Q: The target is a cupin type-2 domain-containing protein from Alphaproteobacteria.

Target sequence: MAEKPTEATGLFDTYFQLRADGAAIPMAVTPSFWAELGTEALPFAGWLVSSFDMQPGTTHWECHPKGDELVVVLSGGIEVEFEGRTLSVAAGQTGFIPRGLWHRIVTREPSRTLFLTAGEGTEHRG

Starting minibinder: MTLSEFEKALKEAYKEYSLKEKQKQYAAFAEDNELTKEEWRQLEGLIKFTNDPEAIIEYARKVASR

Predicted complex (target, then binder):
């Protein structure tokens, strides 16, 4: 695991995992990050702090059965579509995505987001 | 991995509705073709947030031909 940083880190260069004991552990963002996350190559527990520049588009439907998720919109705006309702999240706001709820994200303008996602086991459907 | 191999693998991952397989294939393509950070972050974004295999393949062709 990487050493605790002593300088500011780039939002898209370093993600963090937040462990139950209060540790914030930096992780380098590489092309294999998502494939390795939660394996022996990149052990994970707790909450993941990740961030994205998002272009207009719509994600797959996702579900986080074991943990809640927060999406913070730093610029632009998104909609979090649930199976029975839609949540609009503007710049400066946080959207709450409860565990166990199927959702997808609709981005209608370029947006910058920060996600805090608890646990592993994210499920996807088409 | 080559562009042709990536296209084939990506189409199979879409038939299986497997984000995990898309992520594995994207990672292999990005590493084997030495994509720049800007390039592989763009490709990752298309895979995760657009759900548009034609857009993904089009971008992969663009970066493979540079």
């Amino acid at each position: 695991m990487a050493e605790k940083p002593t300088e500011a880190t780039g939002l898209f260069d370093t993600y963090f995992q937040l462990r139950a004991d209060g540790a914030a552990i930096p992780m380098a963002v590489t092309p294999s990050f998502w494939a390795e996350l939660g394996t022996e190559a990149l052990p994970f527990a707790g909450w993941l702090v990740s961030s994205f520049d998002m272009q207009p588009g719509t994600t797959h439907w996702e579900c986080h059965p074991k943990g809640d998720e927060l999406v913070v919109v730093l610029s632009g705006g998104i909609e979090v579509e649930f199976e029975g309702r839609t949540l609009s999240v503007a710049a400066g706001q946080t959207g709450f995505i409860p565990r166990g709820l199927w959702h997808r994200i609709v981005t209608r303008e370029p947006s910058r987001t920060l996600f805090l996602t608890a646990g592993e086991g994210t499920e996807h459907r088409g | 991995m080559t562009l042709s191999e990536f296209e084939k693998a990506l189409k199979e991952a879409y038939k299986e509705y497997s984000l995990k397989e898309k992520q594995k294939q994207y990672a292999a393509f990005a590493e084997d073709n030495e994509l720049t950070k800007e390039e592989w972050r763009q490709l990752e974004g298309l895979i995760k947030f657009t759900n548009d295999p034609e857009a993904i393949i089009e971008y992969a062709r663009k970066v493979a031909s540079r």

A: Every structure and every gain, loss or tie described here is computed rather than measured.

Q: Does Y17A reduce how well the binder holds onto the target?

A: No, the predicted hold is about the same. The binder's loop residue Tyr17 rests against target Gly126, while alanine finds no lasting partner. That contact seems dispensable here, and the starting design remains the parent.

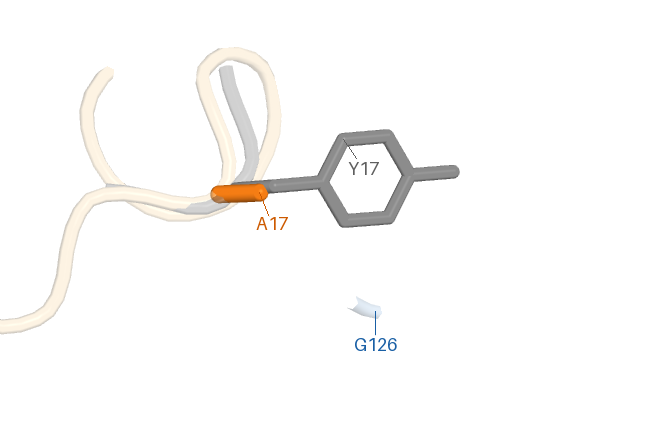
Y17A near target Gly126, with the old side chain gray, the new one orange and the target blue. Each close-up shows one of several predicted models, with close polar atoms joined by dashes; a bond that most other predictions lack is treated as absent in the text.

Q: Is binding better after Y26D, or not?

A: It's predicted to be worse. Tyr26, in the binder's second helix, lies against target Pro31, whereas aspartate cannot be placed reliably. A charged group is probably a poor partner for proline's nonpolar ring.

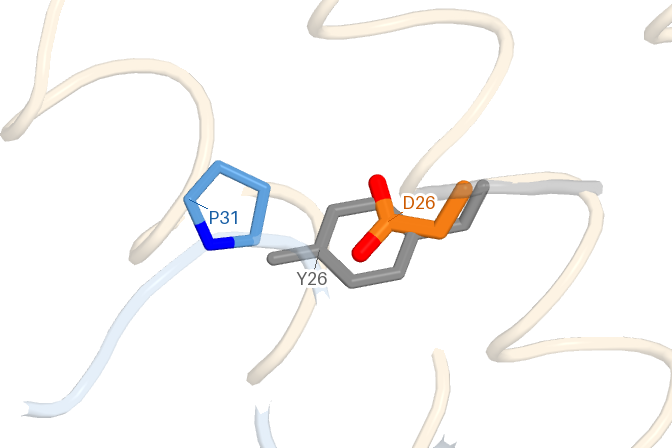
Y26D beside target Pro31.

Q: Rate T50V: helps, hurts, or neutral?

A: Neutral, by prediction. Binder Thr50 only grazes target Pro56 and Thr58, and valine likewise skims the loop from Gln55 to Thr58. Such light contact may explain why trading a hydroxyl for a methyl matters little. The parent keeps threonine.

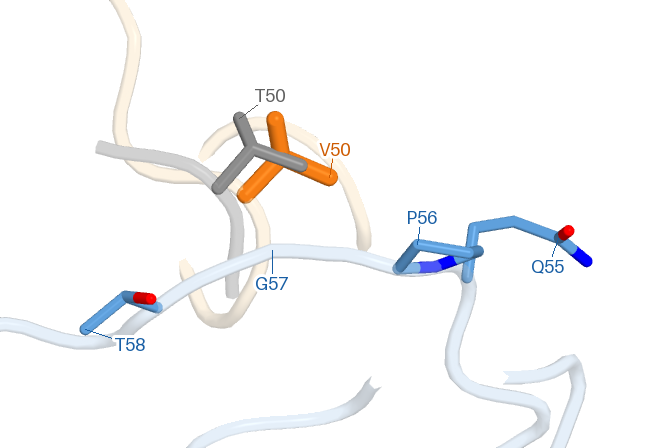
T50V along the target loop from Gln55 to Thr58.

Q: Do Y14N and E44Q together bring a gain in affinity?

A: Yes, predicted affinity improves, and this design becomes the parent. In the binder's first helix, Asn14 hydrogen-bonds to target His60, which tyrosine simply leaned against. In its third helix, Gln44 trades glutamate's hydrogen bond to target Trp34 for packing on that ring and a bond to the target's Thr30 backbone. Unlike glutamate, an amide can donate to a backbone carbonyl, but this design cannot divide the credit.

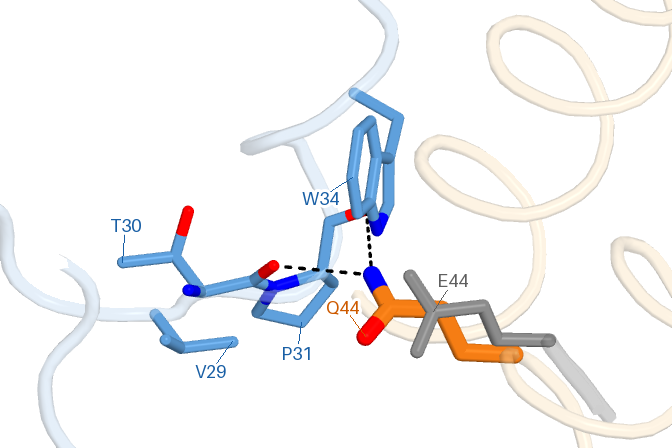
E44Q among target Val29, Thr30, Pro31 and Trp34.

Q: Would you expect P53K to loosen the binder's hold?

A: Yes, the modelled hold loosens. Neither residue makes steady target contact from the binder's fourth helix, yet binder Asn14 and Asn51 lose hydrogen bonds to target His60 and Thr59, respectively. Proline's rigidity may help position the interface indirectly.

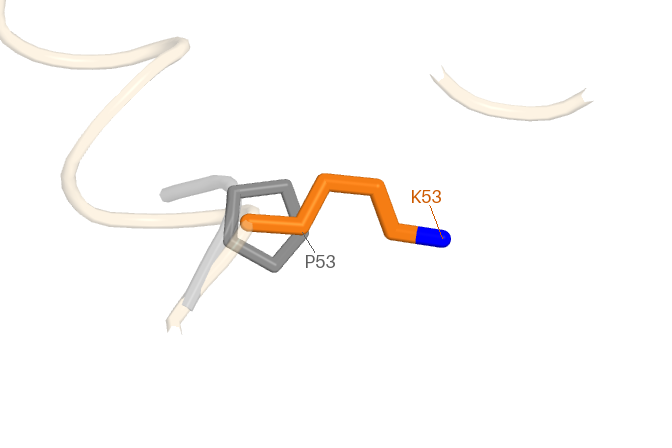
P53K, with no target residue close enough to draw.

Q: Does F49Y improve complementarity at the interface?

A: No, computed binding worsens. Phe49, in the binder's third helix, nestles among target Phe52, Met54, Thr59 and Phe115, of which tyrosine keeps only Met54. This largely hydrophobic pocket seems to accommodate the added hydroxyl poorly.

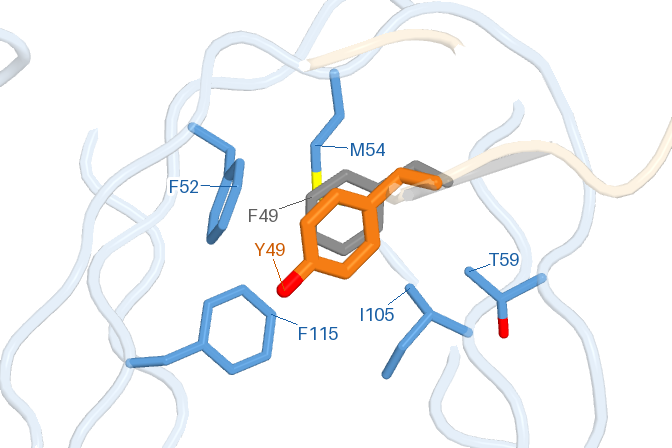
F49Y with target Phe52, Met54, Thr59, Ile105 and Phe115.

Q: Does the reversal N14Y weaken the binder's grip?

A: Yes, the predicted grip is weaker. Packing against target His60 replaces the hydrogen bond, and binder Asn51 switches its own bond from the target's Thr59 backbone to His60. Because binder Gln44 is still present, this isolates a benefit from Asn14, which stays.

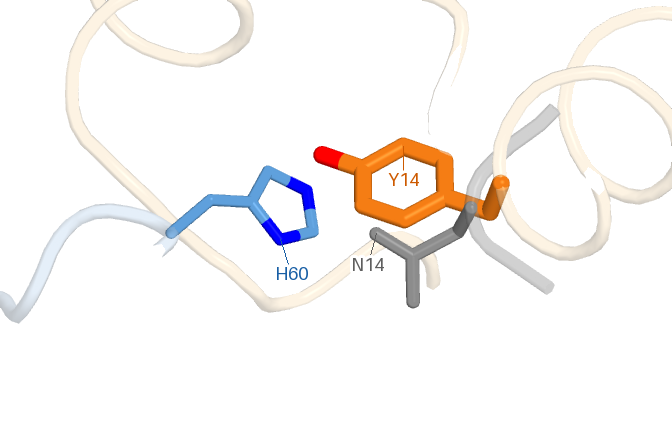
N14Y beside target His60.

Q: Is binding better after N51L?

A: No, it's expected to be worse. The binder's loop keeps its backbone-to-backbone hydrogen bond with target Thr58 and still lies against Thr59 and His60, but asparagine's bond to the Thr59 backbone disappears. A bulkier, nonpolar side chain probably suits this polar stretch less well.

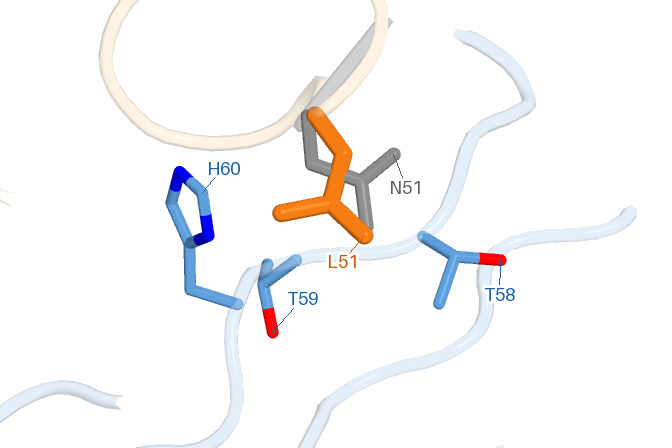
N51L against target Thr58, Thr59 and His60.

Q: How would you rate G45T with T50N?

A: The pair helps predicted binding and is carried forward. In the binder's third helix, Thr45 reaches target Phe52, where glycine had no steady contact. Binder Asn50 only brushes the target from Pro56 to Thr58, while its neighbor Asn51 gains packing against Thr58. The added contact may explain the gain, though neither change is tested alone.

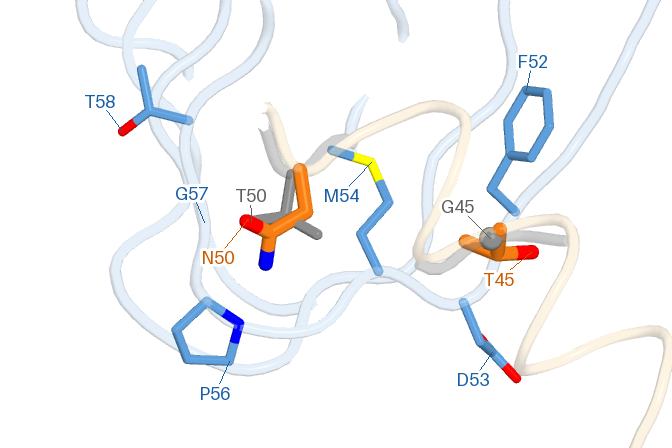
G45T and T50N near target Phe52, Met54, Pro56 and Thr58.

Q: Is L19M a gain-of-affinity change?

A: Yes, computed affinity improves, so Met19 joins the parent. Both side chains pack against target His124 from the binder's second helix. Flexible methionine might fit the ring more comfortably, but the contacts themselves don't explain the gain.

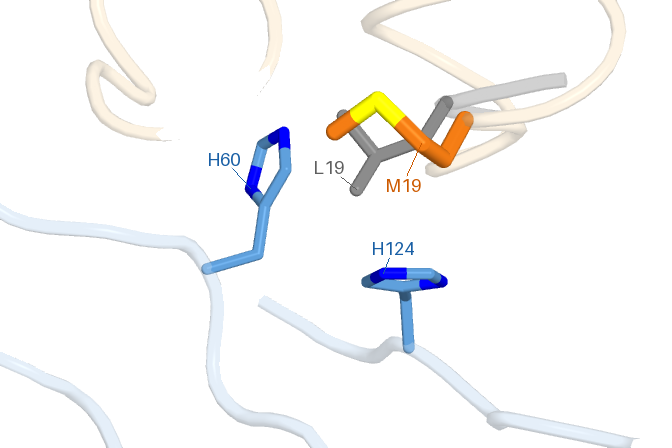
L19M near target His60 and His124.

Q: Would you expect Y17E to loosen the hold?

A: Yes, it's predicted to loosen. In this parent, binder Tyr17 lies against target His60, His124, Arg125 and Gly126. Glutamate keeps Arg125 and bonds to the Gly126 backbone, but leaves both histidines. The ring appears to matter more now than in the starting design.

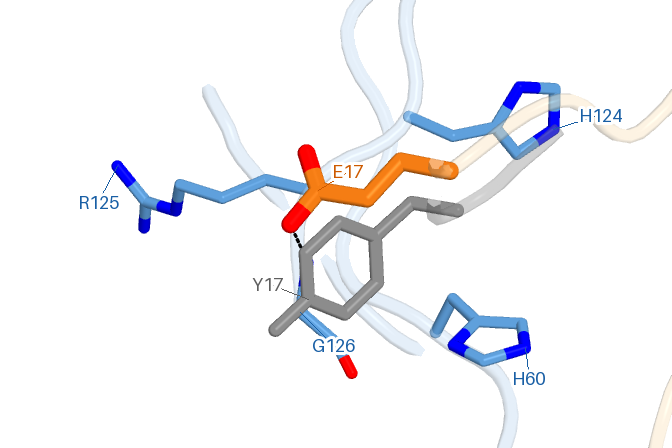
Y17E among target His60, His124, Arg125 and Gly126.

Q: Does K22R improve the fit to the target?

A: No, modelled binding worsens. Lysine and arginine both hydrogen-bond to target His60 from the binder's second helix, so the contacts offer no clear reason. Keeping the charge and the partner doesn't guarantee the same result.

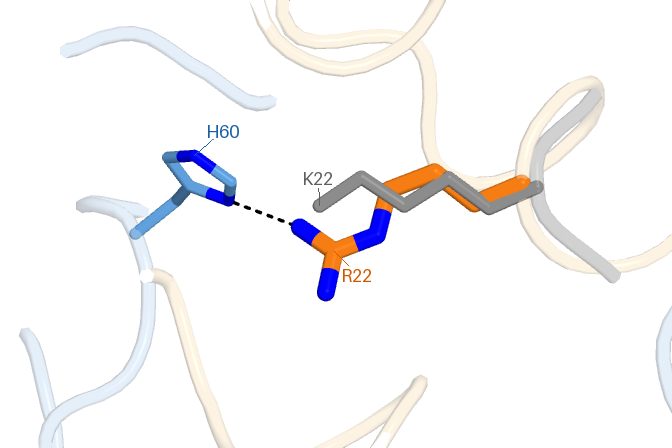
K22R beside target His60.

Q: Do K48R and F49L together reduce the binder's hold?

A: Yes, the predicted hold drops sharply. Binder Arg48 keeps lysine's packing against target Trp34 and Phe52 and adds a salt bridge to Glu62. However, binder Leu49 misses target Phe115, and binder Lys20 loses its contacts with target Trp34, Ala35 and Leu37. The salt bridge apparently cannot offset these losses, and either change could be responsible.

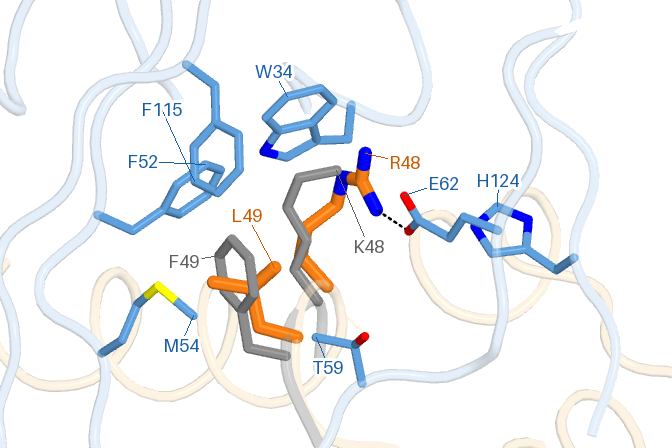
K48R and F49L with target Trp34, Phe52, Glu62 and Phe115.

Q: Is binding better after N51D, or not?

A: Not better; the prediction is about level, and the parent keeps Asn51. Aspartate preserves the backbone-to-backbone bond with target Thr58 and the packing against Thr59 and His60, but loses asparagine's other hydrogen bonds. Set beside leucine, this suggests that small size and polarity matter more than those bonds.

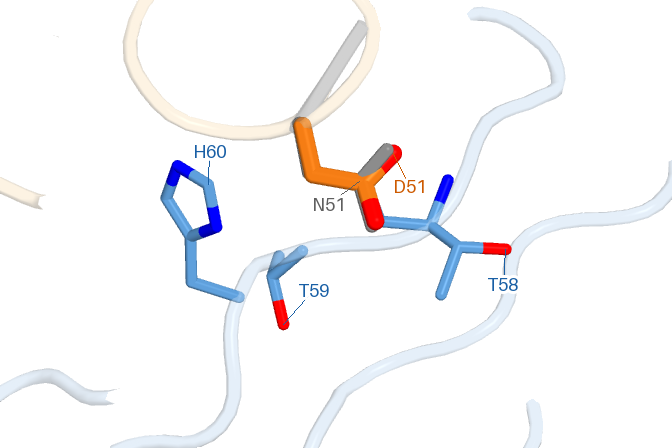
N51D against target Thr58, Thr59 and His60.

Q: Rate Y17M with T45Y: helps, hurts, or neutral?

A: It hurts predicted binding. Binder Met17 has none of tyrosine's steady contacts, while binder Tyr45 leaves target Phe52, keeps Met54 and bonds to the Gln55 backbone. Other new bonds form, but binder Asn14 and Lys22 both lose theirs to target His60. The interface seems to rearrange unfavorably, with neither change singled out.

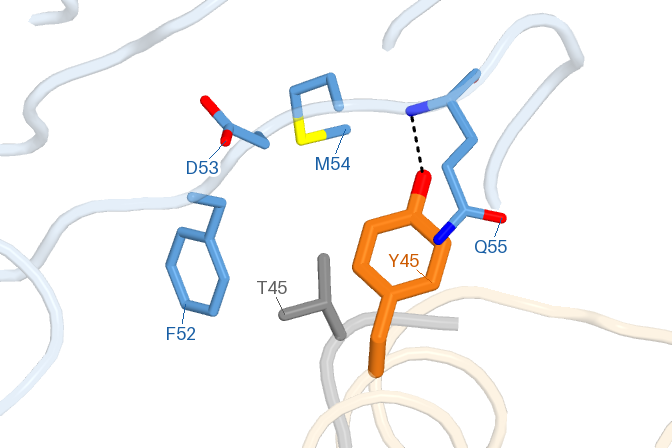
T45Y along the target from Phe52 to Gln55.

Q: Do N14Y and M19L together raise affinity?

A: No, they greatly reduce computed affinity. Binder Tyr14 again replaces a hydrogen bond to target His60 with packing, and binder Asn51 loses a bond to the target's Thr58 backbone. Binder Leu19 still touches target His124. The result agrees with the separate comparisons at these two positions.

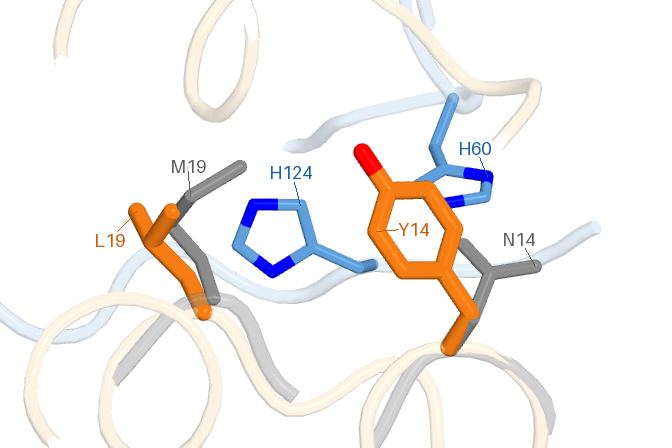
N14Y and M19L near target His60 and His124.

Q: Would you expect F49V to loosen the grip?

A: Yes, the modelled grip loosens. Valine still touches target Phe52 and Met54 but falls short of Thr59 and Phe115, and binder Tyr17 loses contact with target His60. Being hydrophobic seems insufficient without the size to fill the pocket.

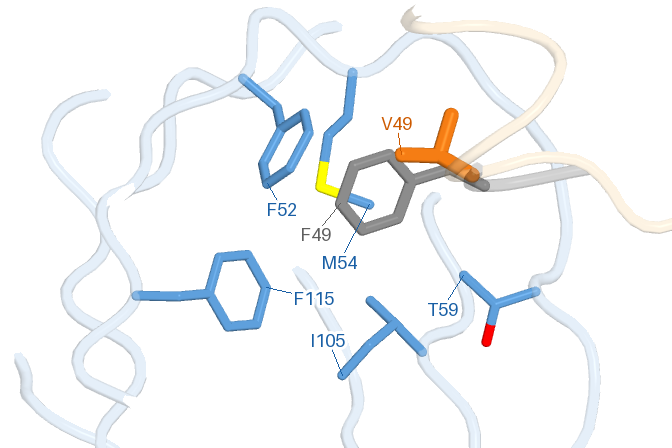
F49V with target Phe52, Met54, Thr59, Ile105 and Phe115.

Q: Do Y26R and W40H improve complementarity?

A: No, predicted binding is far worse. Binder Arg26 bonds to the backbone of target Pro31 instead of packing against it. In the binder's third helix, Trp40 spans target Val29, Thr30 and Pro31, while the smaller histidine misses Val29. Together they probably cover this patch less well, though their shares are unknown.

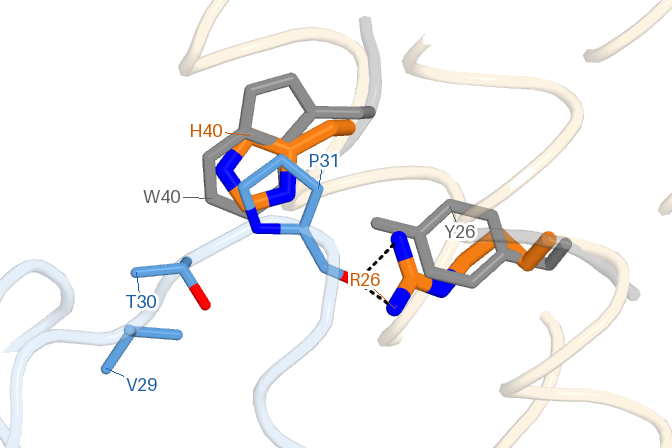
Y26R and W40H beside target Val29, Thr30 and Pro31.

Q: Does Y26M reduce how well the binder holds on?

A: No, the predicted hold becomes firmer, and the change is kept. Methionine lies against target Pro31 as tyrosine did, and binder Ala27 now touches that proline too, although binder Lys20 loses contact with target Ala35. A slimmer nonpolar side chain may let the helix settle more snugly.

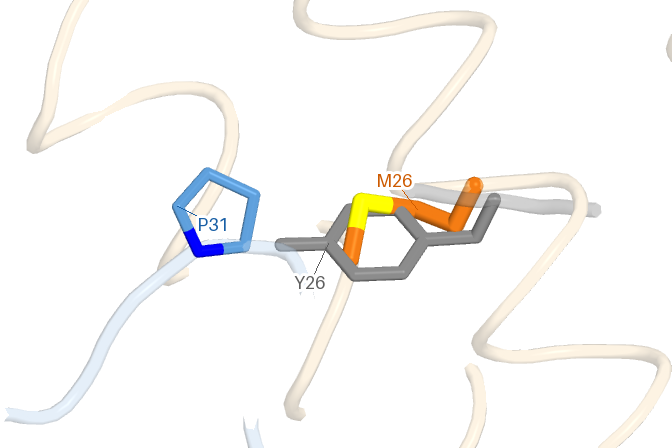
Y26M beside target Pro31.

Q: Which design is best overall?

A: The one carrying Y14N, L19M, Y26M, E44Q, G45T and T50N. It is predicted to bind far better than the start, with a confidently modelled interface.

Final sequence: MTLSEFEKALKEANKEYSMKEKQKQMAAFAEDNELTKEEWRQLQTLIKFNNDPEAIIEYARKVASR

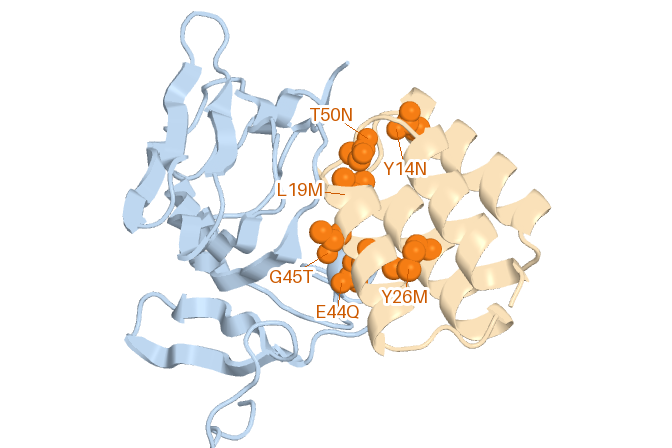
The final complex, with the target pale blue, the binder pale orange and side chains that differ from the start as orange spheres.

Q: What does this target want from a binder?

A: The predictions favor nonpolar cover in two places. Binder Phe49 fills the pocket formed by target Phe52, Met54, Thr59 and Phe115, with binder Thr45 and Lys48 also against Phe52. Around target Pro31, they favor binder Met26, Ala27 and the broad Trp40, while binder Gln44 bonds to the nearby backbone and rests on target Trp34.

Around target His60, they favor hydrogen bonds from binder Asn14 and Lys22, the ring of Tyr17, and a small polar residue at binder position 51. Methionine is preferred to leucine at binder position 19, for unclear reasons. Elsewhere, binder Lys37 and Arg41 form salt bridges with target Asp13, though their importance is untested.

On the binder, the predictions argue against shrinking Phe49 or giving it a hydroxyl, putting charge at position 26 or glutamate at 17, using bulkier residues at 14, 22 or 51, and replacing Pro53 with lysine.